The target was a DUF3489 domain-containing protein from Sphingomonadales, possibly a single domain of it, and the binder was a 94-residue minibinder.

Target sequence: MTKASKTASESVDLKAPVPKTKRAIVVALLSRPDGASLAEIVAATDWLAHTARAALTGLKKQGHVLSSVKNDGVRRYRITGGIAQ

Starting binder sequence: GLSEEEILDEIYEDVADMYYNDILGGRKDYSDRNIEIVGMFRGAFEDIYDAAKRDPRRAERMFRRFIRRNRRYFRSRRALRAARRILRRILRAQ

Predicted starting complex, target first:
Amino acid sequence: MTKASKTASESVDLKAPVPKTKRAIVVALLSRPDGASLAEIVAATDWLAHTARAALTGLKKQGHVLSSVKNDGVRRYRITGGIAQ
Amino acid sequence: GLSEEEILDEIYEDVADMYYNDILGGRKDYSDRNIEIVGMFRGAFEDIYDAAKRDPRRAERMFRRFIRRNRRYFRSRRALRAARRILRRILRAQ
């Protein structure tokens, strides 16, 4: 629970929890209005592509509702319902 | 039908179901460690899927090797049946 020292790295959202797990990072990415592509998930987590896909399935099993849209060959995933939006 | 991407997504969901329901007994332990194990299993089943496109017998040999190398996850009849069901879906998708 540090304030200013973690901070500036990316316009910290003051009440947002800092993700402690890569799964939590994925939830945060997919909770954005634009969601995330698989490549963005891989970049943010340093997981292999298969592992990033496994995280998506884990979210579904936890009760999240996911959607995806493919634009110009790139699929973006988004949490649209379930446990938290 | 389904595109290859959609078929692989279905296989990936089956792999996760097998792991959480049939190997972990329904425990909802979605830790990074377990996500990584599911990822490794998905990679193995994707390799089996790719082999089945050209050589179903090779895909079956790769499946048997996968089970043998991962025996500690496949000691129960339930886990083995789930894994075989995934193989059958892979073979039928050809």
């Amino acid at each position: 629970m540090t304030k200013a020292s973690k901070t500036a790295s990316e316009s910290v959202d003051l009440k947002a929890p800092v993700p402690k797990t890569k799964r939590a990072i994925v939830v945060a990415l997919l909770s954005r209005p634009d969601g995330a592509s698989l490549a963005e998930i891989v970049a943010a987590t340093d997981w292999l592509a298969h592992t990033a896909r496994a995280a998506l399935t884990g979210l579904k099993k936890q009760g999240h509702v996911l959607s995806s849209v493919k634009n110009d060959g790139v699929r973006r995933y988004r949490i649209t319902g379930g446990i938290a939006q | 039908g389904l595109s290859e991407e959609e078929i692989l997504d279905e296989i990936y969901e089956d792999v996760a179901d097998m792991y959480y329901n049939d190997i972990l007994g329904g425990r909802k332990d979605y830790s990074d460690r377990n996500i990584e194990i599911v990822g490794m299993f998905r990679g193995a089943f994707e390799d089996i899927y790719d082999a089945a496109k050209r050589d179903p017998r090779r895909a079956e040999r790769m499946f048997r090797r996968f089970i043998r190398r991962n025996r500690r996850y496949f000691r129960s009849r339930r886990a083995l049946r789930a894994a075989r069901r995934i193989l059958r879906r892979i073979l039928r998708a050809q």

The target site centered on a helical stretch from H50 to Q62, where small residues such as A54 and A55 lay among the basic R53, K60 and K61. It also included T21, K22, R23, the loop residue W47 and the strand residues K70 and R75. All structures and binding outcomes here were predictions, with no experimental measurements behind them.

## Design 1: G39N

In simulations of the complex, the G39N variant bound less favorably than the running best, the starting design. The mutation added an amide side chain to binder helix 2. Neither version could be placed reliably on the target, so contacts could not explain the loss.

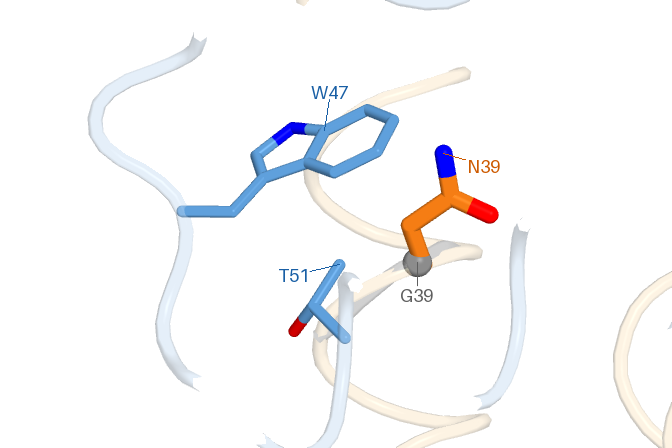
G39N near target W47 and T51, with the old binder laid onto the new pose, the old side chain gray, the new one orange and target residues blue. In every panel, a dashed line is a polar contact in that particular model; the text counts only contacts that most of the models share.

## Design 2: F41M

The predicted verdict on F41M was improved binding. Flexible methionine replaced a rigid aromatic ring in helix 2, and the binder now took up a defined position on the target. M41 made no consistent target contact, so the benefit was probably indirect, perhaps through packing within the binder. F41M was carried forward.

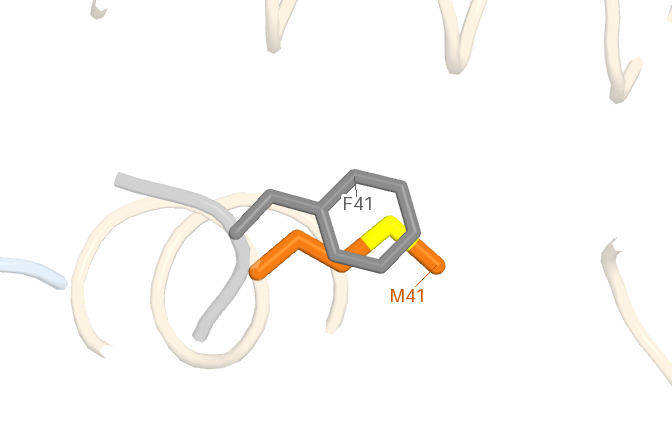
F41M, with no target residue close enough to be drawn.

## Design 3: D32S

When evaluated, the D32S binder was predicted to bind more weakly than the running best. D32, in helix 2, had rested against target T21, K22 and W47 and hydrogen-bonded to the backbone of K22 and R23. With serine, the binding geometry became uncertain. A shorter, neutral side chain probably could not replace a carboxylate as a partner for backbone NH groups.

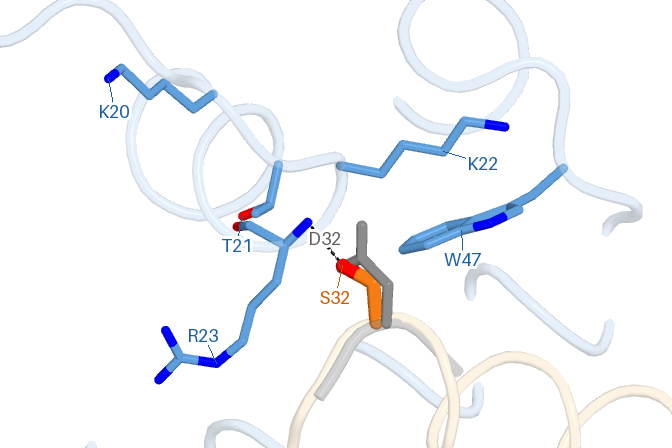
D32S with target K20, T21, K22, R23 and W47.

## Design 4: G43N

G43N appeared to impair modelled binding severely. G43, in helix 2, had only grazed target H50, and the asparagine variant had no dependable placement. Glycine lacks a side chain, so it may have allowed a close approach that asparagine obstructed.

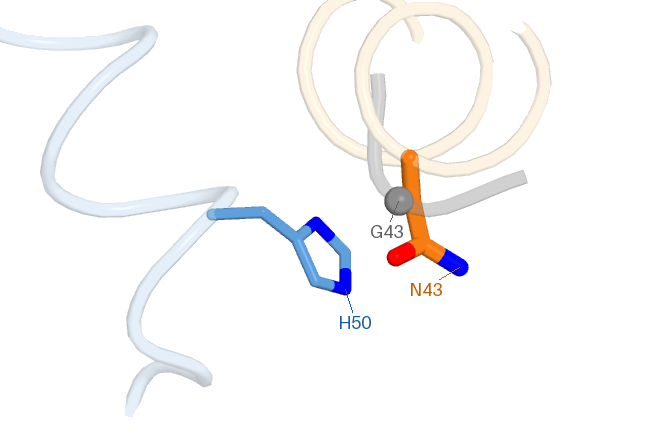
G43N with target H50.

## Design 5: Y20D

For the Y20D variant, predicted affinity stayed roughly level with the running best. Y20, in helix 1, had lain against target K61. Aspartate kept that contact and added a salt bridge, while binder R42 gained packing against target R53. The cost of stripping water from the charges may have offset their attraction. Y20 was retained.

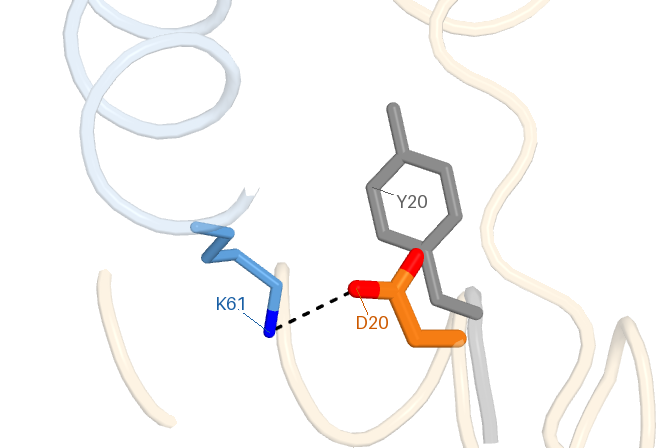
Y20D with target K61.

## Design 6: G43S

In brief, the prediction for G43S was much worse. The glancing contact between G43 and target H50 gave way to an ill-defined complex. Small serine fared poorly, as asparagine had, suggesting that this spot on helix 2 had little room for a side chain.

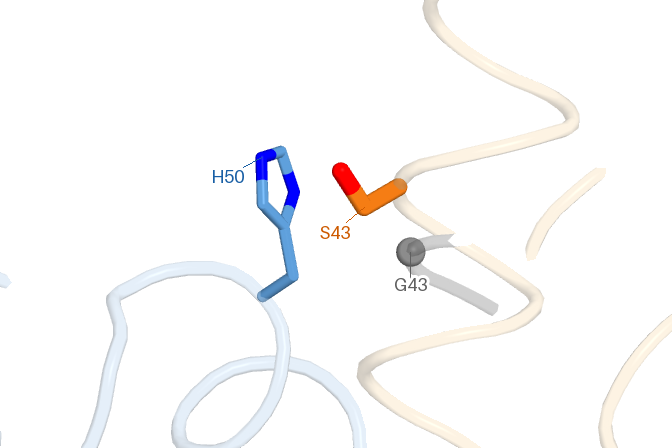
G43S with target H50.

## Design 7: E13K

In simulations, the E13K variant bound far less favorably than the running best. E13, in helix 1, had made only marginal contact with target T57 and K61, yet the variant could not be positioned reliably. Reversing the charge probably introduced repulsion from target K60 and K61, an effect that would not require close packing.

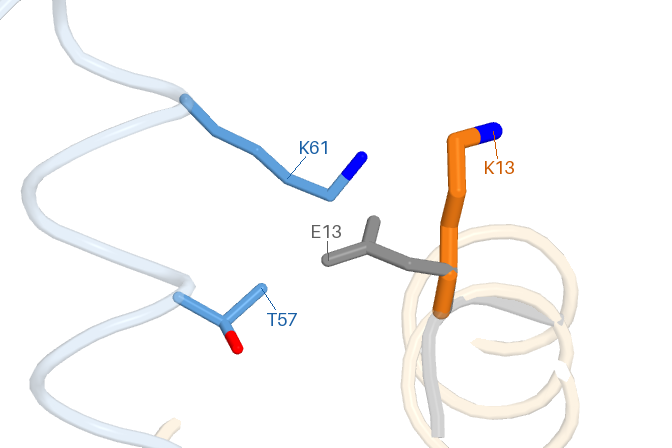
E13K with target T57 and K61, the variant laid onto the earlier design's pose.

## Design 8: D32E

The computed verdict on D32E was greatly worsened binding. Glutamate preserved the charge but added a methylene group, and no trustworthy complex emerged. Together with D32S, this suggested that the hydrogen bonds to the backbone of target K22 and R23 needed a carboxylate at aspartate's particular reach.

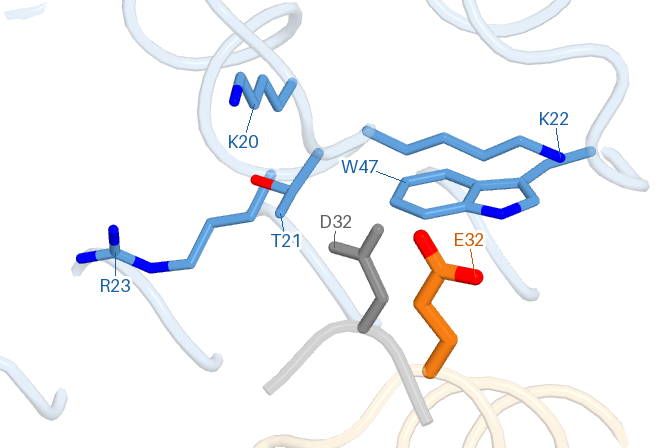
D32E with target K20, T21, K22, R23 and W47.

## Design 9: E36N

On evaluation, the E36N binder was expected to bind far more weakly than the running best. E36, in helix 2, had hydrogen-bonded to target W47 and nestled against W47 and T51. The variant lost its defined placement, plausibly because the shorter, uncharged asparagine could not maintain that hydrogen bond.

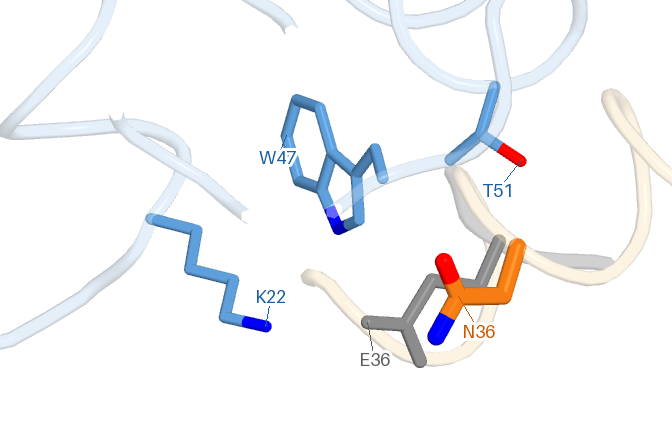
E36N with target K22, W47 and T51.

## Design 10: G39Q

G39Q appeared to impair predicted binding greatly. In the running best, G39 skimmed target H50, T51 and A54, whereas glutamine left the binding mode unresolved. Its bulk probably held binder helix 2 away from the target helix.

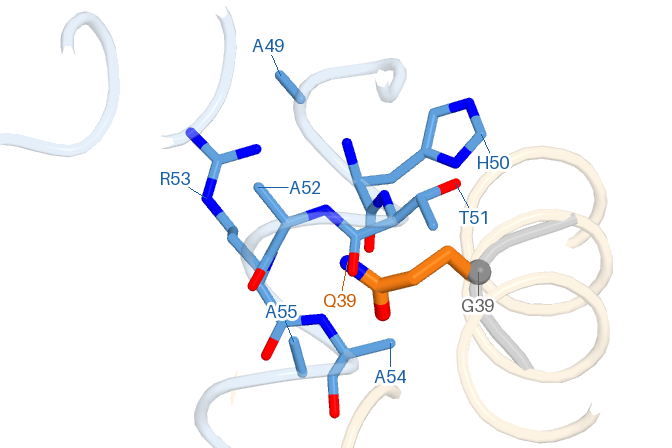
G39Q with target A49 through A55, the variant laid onto the earlier design's pose.

## Design 11: V38A

For the V38A variant, predicted affinity rose sharply relative to the running best. V38, in helix 2, had pressed against target A54, which alanine only brushed. Binder E13 gained a salt bridge with target K60. Binder R42 gained packing against target H50, although it lost a hydrogen bond to the backbone of target R53 and came near that residue's positive charge. Binder I35 lost its contact with A54.

Removing the branched side chain may have let the helices settle into a better overall fit, despite these local losses. V38A was carried forward with F41M.

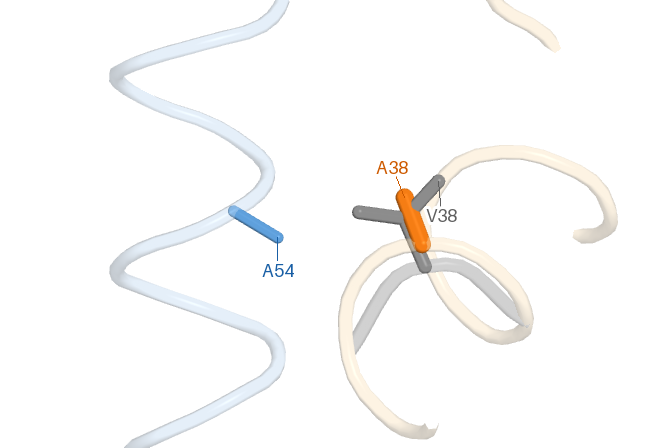
V38A with target A54.

## Design 12: I35L

Summed up briefly, I35L was predicted to be much worse. I35, in helix 2, had fitted against target R23, W47 and A55, but leucine gave no reliable arrangement. The two residues are alike in size and hydrophobicity and branch at different carbons, so this patch seemed to select for shape.

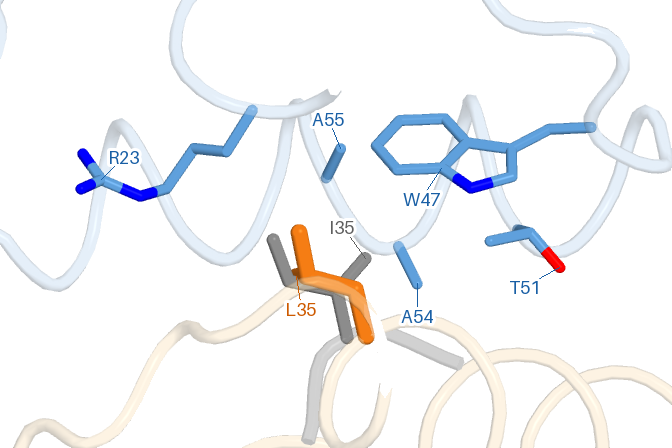
I35L with target R23, W47, T51, A54 and A55.

## Design 13: G39K

In the simulated complex, the G39K variant bound far less favorably than the running best. G39 had still been in light contact with target H50, T51 and A54, and lysine left the binder's position uncertain. Its charge may have hurt, but neutral asparagine and glutamine had also lost ground, making crowding the simpler explanation.

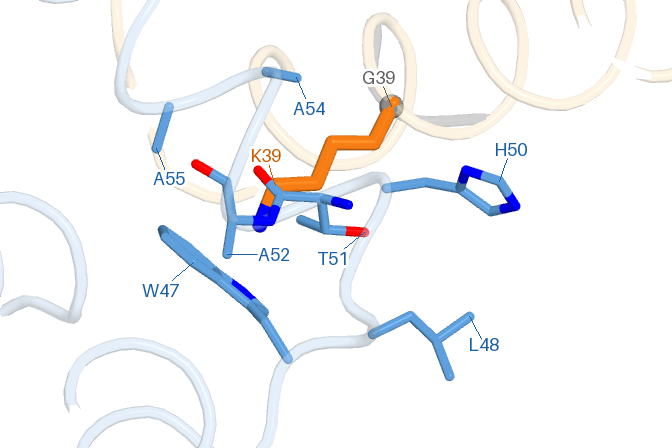
G39K with target residues including H50, T51 and A54, the variant laid onto the earlier design's pose.

## Design 14: R42K

For R42K, the modelled verdict was much poorer binding. R42, in helix 2, had leaned on target H50 and R53, close to the latter's like charge. Lysine instead contacted target A54 and hydrogen-bonded to T57. The backbone of binder Y30 gained a hydrogen bond to target R23, and binder I35 regained A54. These gains did not explain the decline, which may have come from leaving H50 while keeping a positive charge near a basic surface.

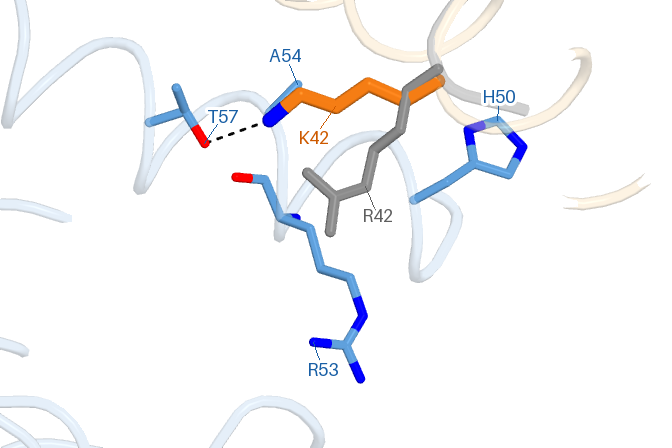
R42K with target H50, R53, A54 and T57.

## Design 15: R42N

When evaluated, the R42N binder was predicted to bind far more strongly than the running best. Asparagine stayed against target H50, added a hydrogen bond to its backbone and removed the like-charge pairing with R53. Elsewhere, binder E5 gained a salt bridge with target K70, binder Y12 met target R53, and binder N21 hydrogen-bonded to target K61. The compact, neutral amide probably relieved repulsion and let helix 1 engage more fully. R42N was carried forward.

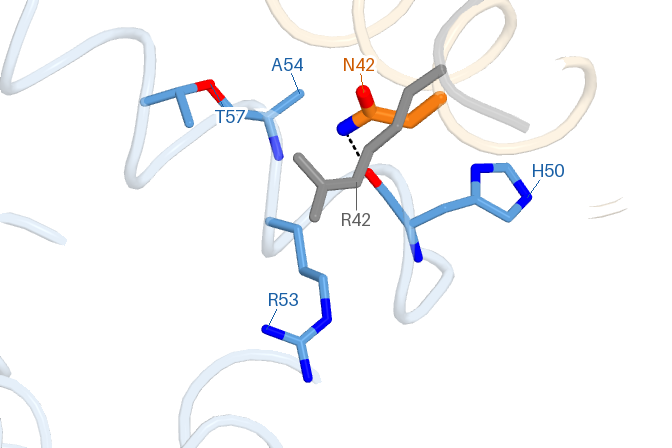
R42N with target H50, R53, A54 and T57.

## Design 16: N42D

N42D appeared to impair computed binding. Aspartate lost the hydrogen bond to the backbone of target H50 and made only faint contact with H50 and A54. Binder E13 gained a salt bridge with target K61 and binder E36 gained contact with target T51, but binder Y20 and N21 both lost K61. Asparagine can donate a hydrogen bond to a backbone carbonyl, whereas charged aspartate cannot, and that ability seemed to matter more here than complementary charge.

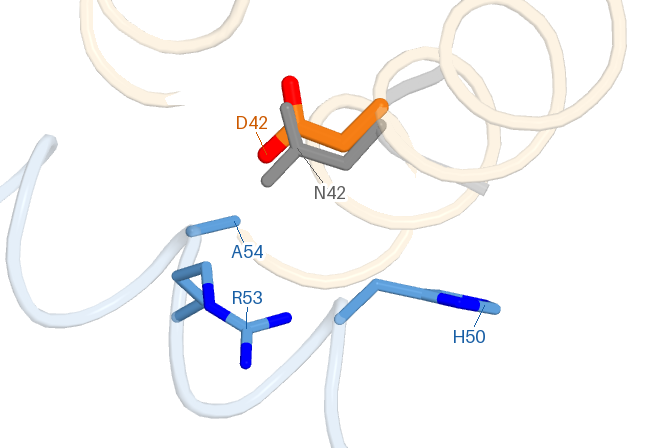
N42D with target H50, R53 and A54.

## The resulting binder

The best design overall was design 15, which combined V38A, F41M and R42N. It was predicted to bind far better than the starting design, and its interface was modelled with confidence.

Final binder sequence: GLSEEEILDEIYEDVADMYYNDILGGRKDYSDRNIEIAGMMNGAFEDIYDAAKRDPRRAERMFRRFIRRNRRYFRSRRALRAARRILRRILRAQ

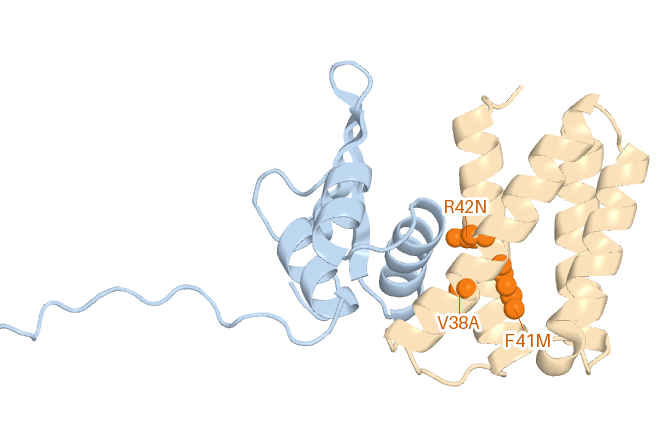
The whole final complex, with the target pale blue, the binder pale orange and the side chains that differ from the start as orange spheres.

## What the predictions favored

On binder helix 1, the predictions favored acidic and polar residues facing the target's basic ones. E5 paired with target K70 and R75, E13 with K60, and D17 with K61, while binder Y12 hydrogen-bonded to target R53. Binder A16, Y20, N21 and the loop residue Y30 also gathered around target K61. Of these positions, only 13 and 20 were varied: lysine was strongly disfavored at 13, while tyrosine and aspartate served about equally at 20.

On binder helix 2, the predictions favored a precise fit: aspartate at 32 for the backbone of target K22 and R23, isoleucine at 35 for the patch around W47 and A55, glutamate at 36 to reach W47, and a neutral amide at 42 for the backbone of H50. They also favored alanine at 38 and glycine at 39 and 43, next to the target helix, and methionine over phenylalanine at 41, away from direct contact. The changes to avoid were added bulk at 38, 39 or 43, altered reach or branching at 32, 35 or 36, and a charged side chain at 42.